# Side-chain changes in a nanobody against a DUF4176 protein

The target is a DUF4176 domain-containing protein from Clostridia.

Target sequence: MFTGVLPIGSVVLLKNSTKKLMIIGFAQVSANDPDKVYDYVGCVFPEGFIGPDQTFLFDSHQVEKIFAVGYQDEEQMSFKTRVDEALAEIRRKESETQNEKE

Starting nanobody, numbered sequentially along the chain: EVQLQASGGGLVQAGGSLRLSCAASRSFLSGFGMGWYRQAPGKQRELVASITVDGSTNYPDSVKGRFAISRDNAENTVYLQMNSLKPEDTAVYYCNTLQGRRGAFWGQGTQVTVSS

Backbone model:
């Protein structure tokens, strides 16, 4: 089941890109836009984590293809539930902030 | 740290042209879309040209027809040709990936000043 966030270690290709990424984290912001929280952070595949400035931020709707799904177990599924709930709350607050700017 | 070095700015008279260059330090950046942005004093940074991995380009109306983005993946370089420059184009110009990065910084950019 792939509703919500994919597990870390998943390998994906984003829309409008030709470089695969591996998911290494969730719910992070860019140093350049601290108000935007992204669903995922990924490192380049197969190079791996090279440094914080070579990791990419993206949202679930940007994923075009999944090459591999990372390891899943009870502990990971419990964590996923918490991440999915946190992101849902963040998305509600982002929508409220956008409406107030109107 | 990935470096995106913008260069080629300068002082030019209205109606003139400039060509900006942006060299990337890592070849995997050719796998992502790239953009040119500008920021004038007291204004928000704005996208003025974008190019996708398949070569499709897009421009806001304020520069459409005057600016042209291109890329050379073999050289890891992105270009911005700016023609028919106006004083309103005066700004610091930056290049970056269209895809957000966690630790990426804009760098210093390159100043373009268009005099009347």
């Amino acid at each position: 089941m792939f509703t919500g966030v994919l597990p870390i270690g998943s390998v994906v290709l984003l829309k409008n890109s030709t470089k695969k990424l591996m998911i290494i984290g969730f719910a992070q912001v860019s140093a350049n836009d601290p108000d935007k929280v992204y669903d995922y952070v990924g490192c380049v595949f197969p190079e791996g984590f090279i440094g914080p400035d070579q990791t990419f931020l993206f949202d679930s709707h940007q994923v075009e293809k999944i090459f591999a799904v990372g390891y899943q177990d009870e502990e990971q599924m419990s964590f996923k539930t918490r991440v999915d709930e946190a992101l849902a709350e963040i998305r509600r607050k982002e929508s409220e902030t956008q409406n107030e700017k109107e | 740290e990935v470096q995106l070095q913008a260069s080629g700015g300068g002082l030019v008279q209205a109606g003139g042209s400039l060509r900006l260059s942006c060299a990337a330090s890592r070849s995997f950046l050719s796998g992502f879309g790239m953009g040119w942005y500008r920021q004038a004093p007291g204004k928000q940074r704005e996208l003025v040209a974008s190019i996708t991995v398949d070569g499709s380009t897009n421009y806001p109306d304020s520069v459409k027809g005057r600016f042209a983005i291109s890329r050379d993946n073999a050289e890891n370089t992105v270009y911005l040709q700016m023609n028919s420059l106006k004083p309103e184009d005066t700004a610091v110009y930056y290049c970056n990936t269209l895809q957000g990065r966690r630790g990426a910084f804009w760098g210093q950019g390159t100043q373009v000043t268009v005099s009347s």

All structures and binding effects here are model predictions, and experiments could show otherwise.

## Design 1

Problem: Does Gly33→Ser in the binder's CDR1 make association with the target less stable?

Solution: Yes, predicted association is less stable. Gly33 only grazes target Asn16, and the variant cannot be placed reliably, so crowding is just one possibility. The starting nanobody remains the baseline, the best design so far, on which changes are made.

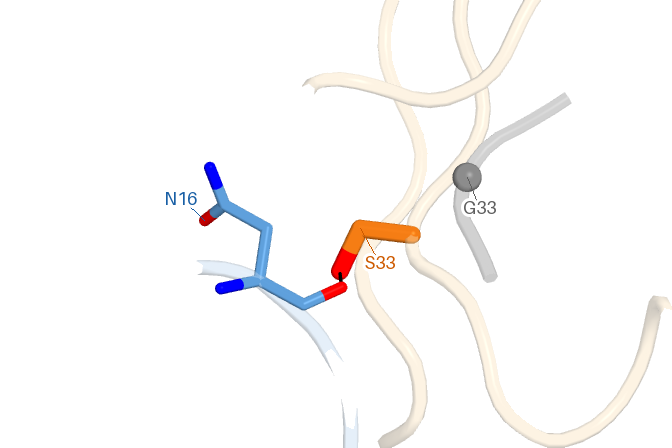
Gly33→Ser, with the old residue gray, the new one orange and target Asn16 blue. Dashes in these pictures mark polar contacts in a single prediction; some don't hold up in repeat predictions, and the text doesn't count them.

## Design 2

Problem: Up, down, or flat: binding after Leu29→Tyr, Gln99→Tyr, Arg102→Leu and Gly103→Tyr?

Solution: Sharply down, as modelled. In the baseline's CDR3, Gln99 hydrogen-bonds to target Gln62, Arg102 to target Gln28, and Gly103 to the backbone of target Pro52. Leu29 brushes target Phe56. Three new rings may be hard to accommodate, but no single change can be blamed.

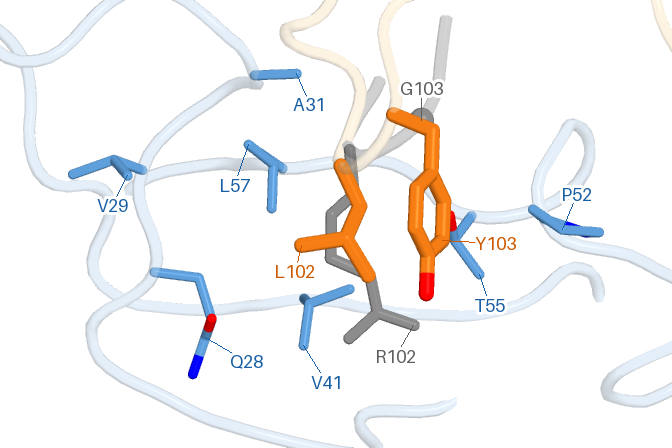
Arg102→Leu and Gly103→Tyr near target Gln28, Ala31, Pro52 and Leu57.

## Design 3

Problem: Say what Arg101→Leu does to the interaction with the target.

Solution: It greatly loosens the predicted interaction. Arg101 lies against target Phe56 and hydrogen-bonds to the backbone of target Asp53. Leucine offers nonpolar surface but cannot make that side-chain bond, which probably contributes to the loss.

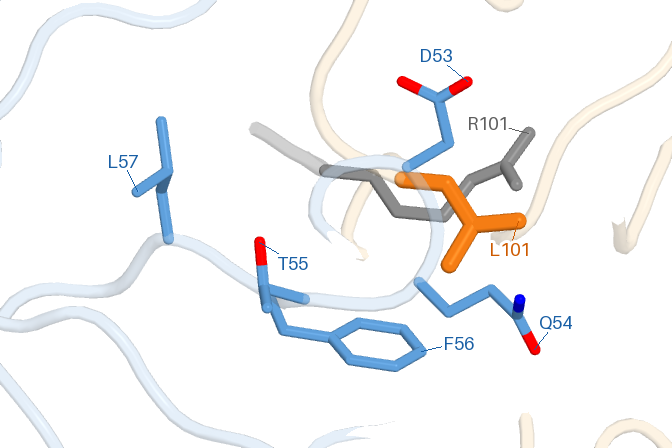
Arg101→Leu beside target Asp53 and Phe56.

## Design 4

Problem: Is the Gln99→Glu variant a poorer binder than the baseline?

Solution: Yes, it is predicted to be poorer. Gln99 rests on target Leu14 and Phe56 and hydrogen-bonds to target Gln62 and the Leu57 backbone. Glutamate keeps the shape but loses the amide donor and adds a charge, likely unwelcome among nonpolar neighbours.

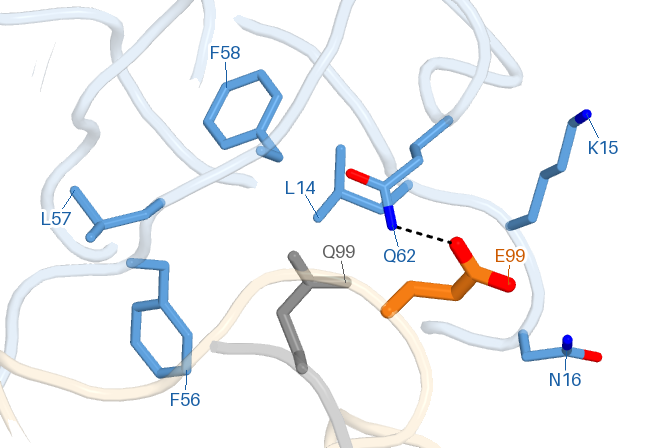
Gln99→Glu among target Leu14, Phe56, Leu57 and Gln62.

## Design 5

Problem: Would combining Phe28→His, Gln99→Trp, Arg102→Trp and Ala104→Val give a better binder?

Solution: No, a much worse one is expected. In CDR1, Phe28 nestles against target Lys19, Val44, Gln54 and Phe56, where histidine is a smaller, more polar substitute. The tryptophans add bulk to CDR3, and valine adds branching where the Ala104 backbone bonds to target Asn32. Their separate effects are unknown.

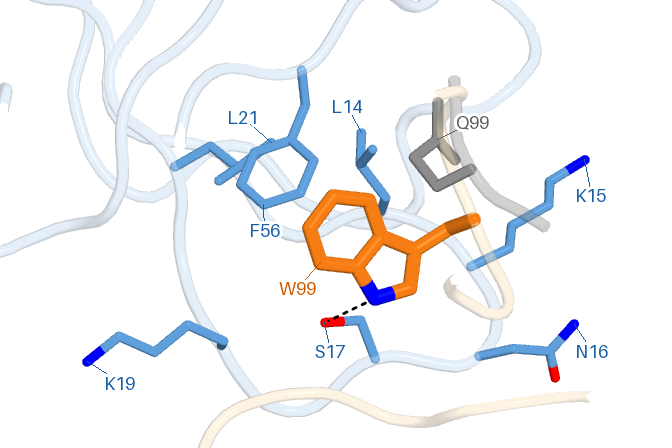
Gln99→Trp near target Leu14, Leu21 and Phe56.

## Design 6

Problem: For binding, is the variant with Phe28→Ser, Gly31→Ser, Ala104→Pro and Phe105→Leu an improvement or a regression?

Solution: A predicted regression. Losing the Phe28 ring probably costs packing, and proline may disturb the Ala104 backbone bond to target Asn32. Gly31 bonds to the backbone of target Thr18, while Phe105 only skims target Asn32. The result cannot be pinned on one change.

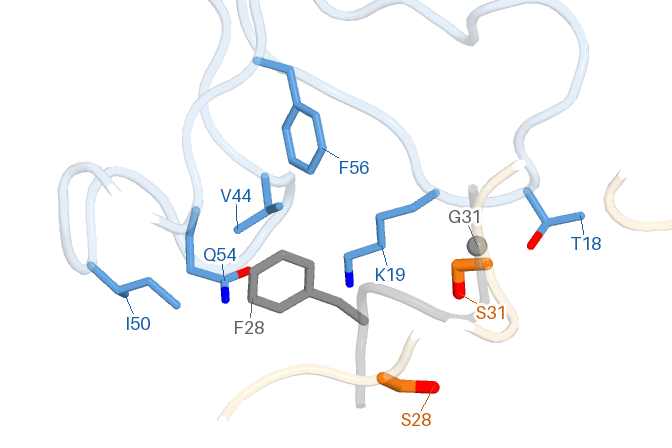
Gly31→Ser and Phe28→Ser with target Thr18, Lys19, Val44 and Phe56.

## Design 7

Problem: Do Arg26→Lys, Phe28→Leu, Arg101→Glu and Arg102→Tyr together make association less stable?

Solution: Yes, computed stability falls steeply. Glutamate puts a negative charge where Arg101 bonds to the backbone of target Asp53, itself acidic, so repulsion is plausible. The Phe28 ring and Arg102's bonding partnership with target Gln28 are also altered, leaving the cause uncertain.

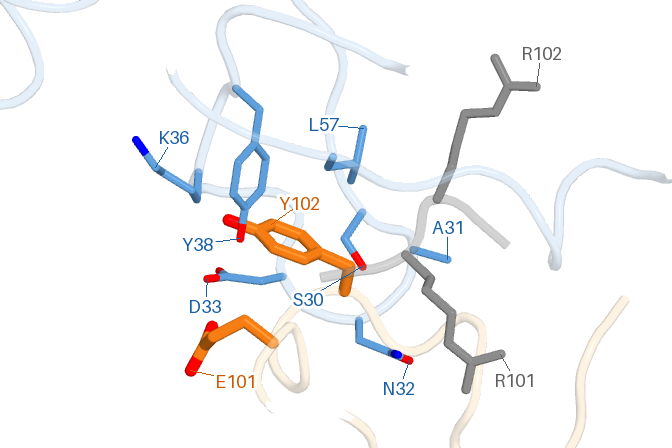
Arg102→Tyr and Arg101→Glu, overlaid on the baseline pose, near target Ser30, Ala31, Tyr38 and Leu57.

## Design 8

Problem: Up, down, or flat: binding after Gly31→Val?

Solution: Down, by prediction. Gly31 makes a backbone-to-backbone hydrogen bond with target Thr18. Valine branches right beside the main chain and may make that close approach awkward.

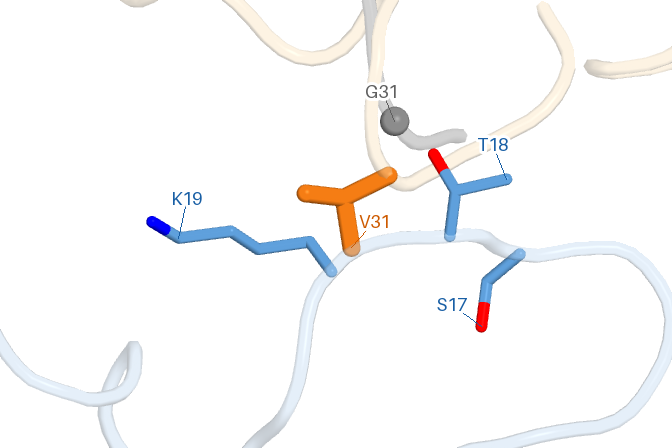
Gly31→Val, overlaid on the baseline pose, beside target Ser17, Thr18 and Lys19.

## Design 9

Problem: Say what Gln99→Gly does to the interaction.

Solution: The modelled interaction becomes far looser. Glycine removes the side chain that covers target Leu14 and Phe56 and bonds to target Leu57 and Gln62. It may also leave CDR3 more flexible and costlier to hold in place.

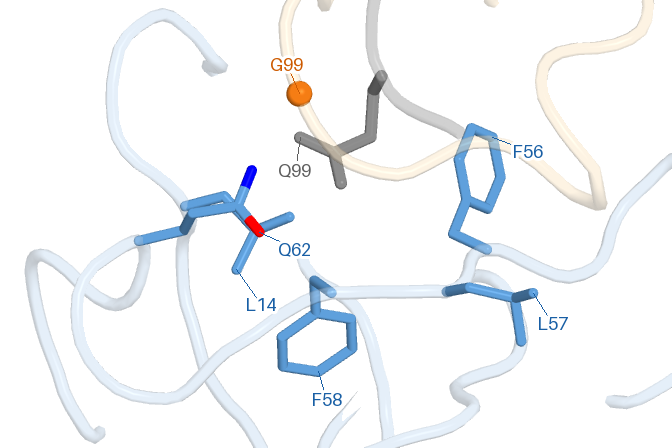
Gln99→Gly with target Leu14, Phe56, Leu57 and Gln62.

## Design 10

Problem: Is the Gly103→Trp variant a poorer binder than the baseline?

Solution: Yes, its predicted binding is poorer. Gly103 pairs with target Pro52, backbone to backbone. A large, rigid indole may not fit there without shifting the loop, though no dependable structure confirms this.

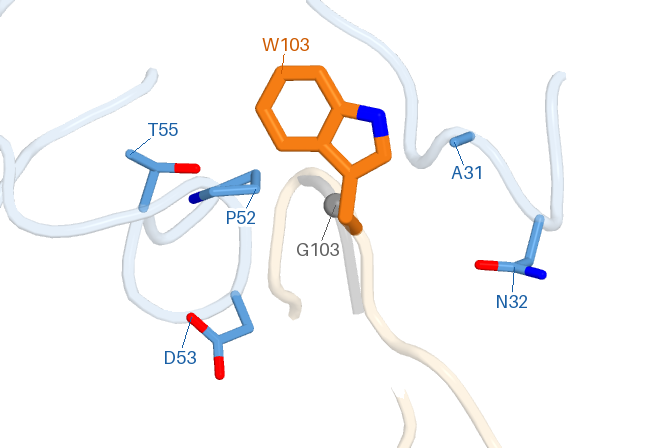
Gly103→Trp near target Ala31, Asn32 and Pro52.

## Design 11

Problem: Would ordering Arg26→Tyr give a better binder than the baseline?

Solution: No, it is expected to bind worse. Arg26 makes only glancing contact with target Ile50 and Gln54, too little to explain the decline.

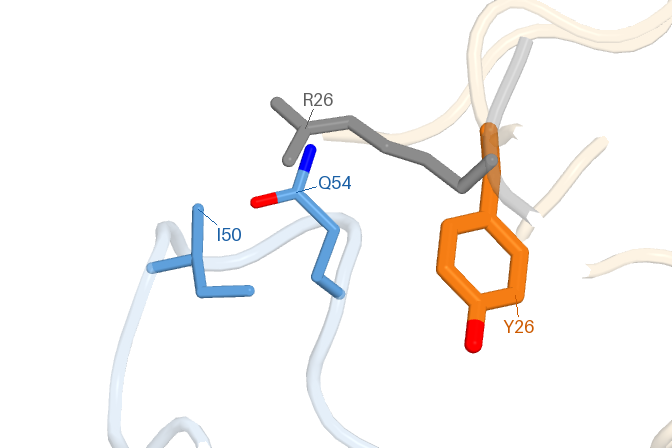
Arg26→Tyr, overlaid on the baseline pose, with target Ile50 and Gln54.

## Design 12

Problem: For binding, is Gly33→Asp an improvement or a regression?

Solution: A large predicted regression. The faint contact between Gly33 and target Asn16 explains little. Since serine also loses ground, the site may lack room for a side chain, with aspartate's size or charge adding to the cost.

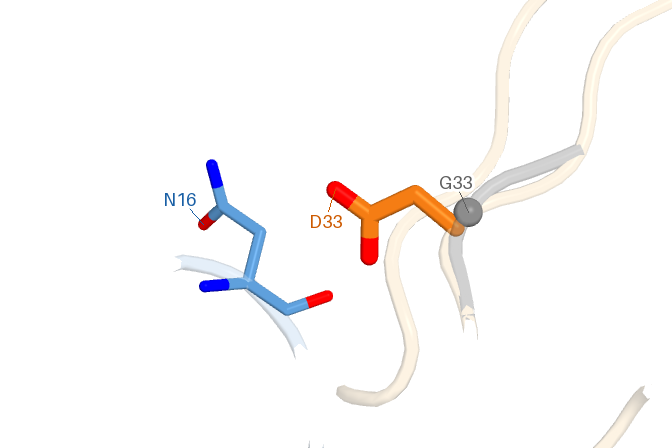
Gly33→Asp beside target Asn16.

## Design 13

Problem: Does Gly103→Gln make association less stable?

Solution: No, predicted association becomes more stable. Gln103 keeps the backbone bond to target Pro52 and adds packing against target Ala31 and Pro52. A slim, flexible side chain apparently fits where tryptophan does not. Elsewhere, the backbone of binder Gly31 gains a bond to target Ser17. Gln103 joins the baseline.

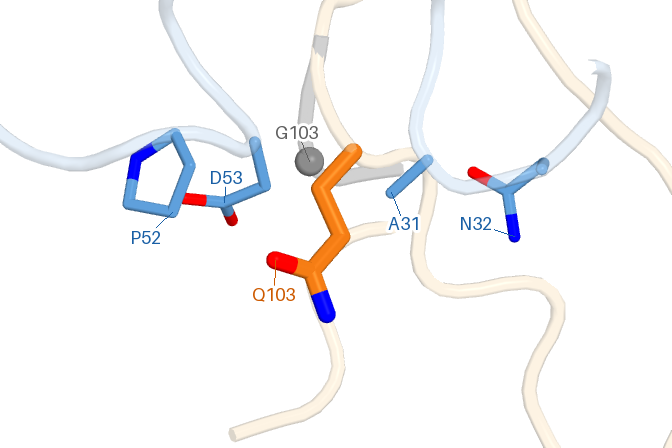
Gly103→Gln with target Ala31, Asn32, Pro52 and Asp53.

## Design 14

Problem: Up, down, or flat: binding after Phe28→Ile, Leu98→Tyr, Arg101→Ser and Ala104→Leu?

Solution: Far down, as computed. Serine is probably too short to reproduce Arg101's contacts with target Asp53 and Phe56, and the Phe28 ring is gone. Positions 98 and 104 gain bulk near target Asn16 and Asn32, respectively. Any of these could contribute.

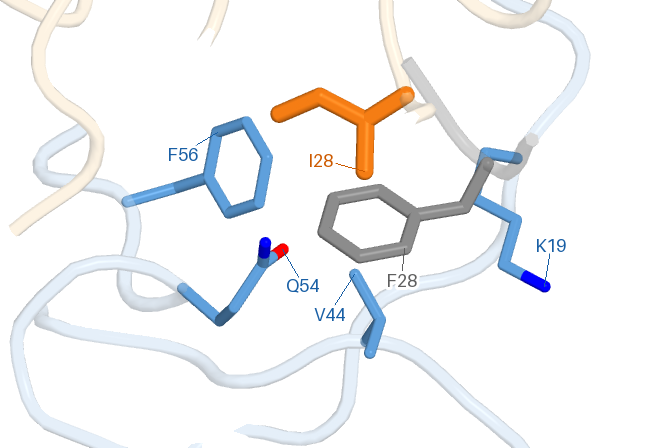
Phe28→Ile among target Lys19, Val44, Gln54 and Phe56.

## Design 15

Problem: Say what Phe28→Ile alone does to the interaction.

Solution: It loosens the predicted interaction. Phenylalanine reaches target Lys19, Val44, Gln54 and Phe56, whereas isoleucine holds no lasting contact. Hydrophobicity alone seems insufficient without the ring's reach and flat face. Binder Arg102 gains packing against target Thr55, but the baseline keeps its lead.

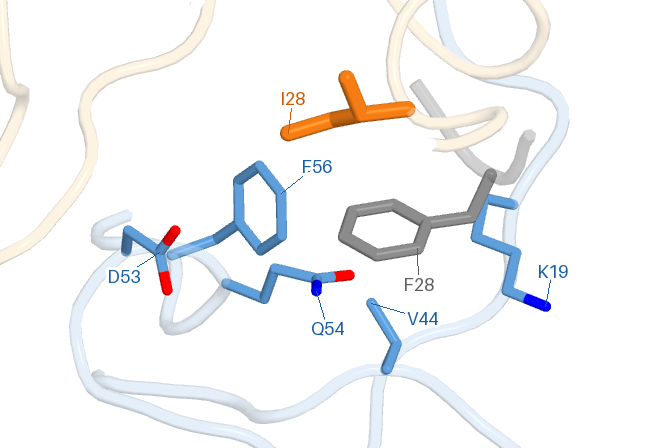
Phe28→Ile with target Lys19, Val44, Asp53, Gln54 and Phe56.

## Design 16

Problem: Is the variant with Gly31→Ser, Asp54→Lys, Gly100→Ile and Arg102→Ala a poorer binder than the baseline?

Solution: No, it is predicted to bind better. Ser31 keeps the backbone bond to target Thr18 and now leans on target Lys19. Ile100 keeps the backbone bond to target Leu57 while adding nonpolar contact with that residue and target Tyr38. Binder position 54 has no persistent contact before or after.

Ala102 gives up arginine's contacts with target Gln28 and Leu57, but retains backbone bonds to target Ala31 and Thr55 and settles against target Pro52 and Thr55. Binder Gln99 loses touch with target Leu14 and Gln62. New packing around preserved backbone bonds may explain the gain, though no change is tested alone. All four enter the baseline.

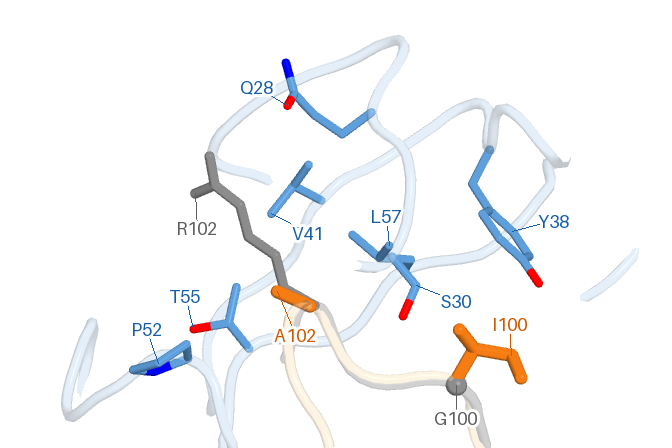
Arg102→Ala and Gly100→Ile near target Gln28, Tyr38, Pro52, Thr55 and Leu57.

## Design 17

Problem: Would ordering Ile100→Pro give a better binder than the baseline?

Solution: Yes, a better binder is predicted. Proline gives up packing against target Leu57 but keeps the backbone bond to it and the contact with target Tyr38. Its ring may hold CDR3 in a suitable shape. Binder Phe28 also trades target Phe56 for Glu47 and Ile50 and bonds through its backbone to target Gln54, while binder Phe32 leaves target Lys19. Pro100 is kept.

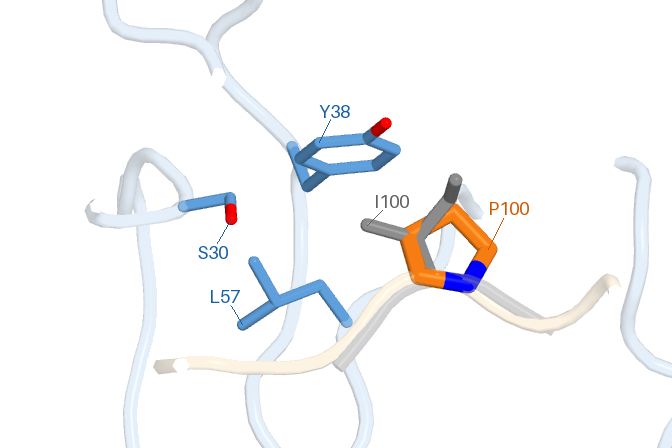
Ile100→Pro with target Ser30, Tyr38 and Leu57.

## What the target wants

Design 17 is the best overall, carrying Gly31→Ser, Asp54→Lys, Gly100→Pro, Arg102→Ala and Gly103→Gln. It is predicted to bind far better than the start, with a confidently modelled interface.

Final sequence: EVQLQASGGGLVQAGGSLRLSCAASRSFLSSFGMGWYRQAPGKQRELVASITVKGSTNYPDSVKGRFAISRDNAENTVYLQMNSLKPEDTAVYYCNTLQPRAQAFWGQGTQVTVSS

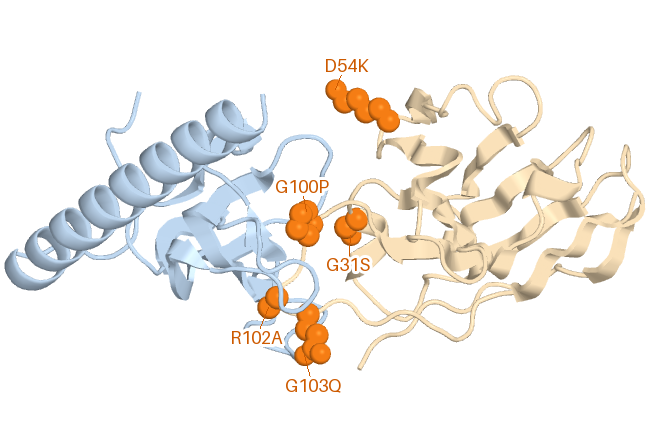
The final complex, with the target pale blue, the binder pale orange and side chains differing from the start as orange spheres.

The predictions favor a CDR3 whose backbone, from positions 100 to 104, hydrogen-bonds to target Ser30, Ala31, Asn32, Pro52, Thr55 and Leu57. Binder Gln99 and Arg101 supply side chains that both cover target Phe56 and donate hydrogen bonds to the target's backbone. Around them, proline is favored at 100 and glutamine at 103, while alanine suffices at 102 in the combination tested.

In CDR1, the predictions favor phenylalanine at 28 against the target's Lys19 and Val44, glycine or serine at 31, and glycine at 33. Binder Phe32 and Val53 add packing around target Ser17, though neither is varied.

They argue against replacing Arg26, Phe28, Gly33, Gln99 or Arg101 with the residues tried, and against valine at 31 or tryptophan at 103. Added packing appears most useful when the backbone hydrogen bonds stay intact.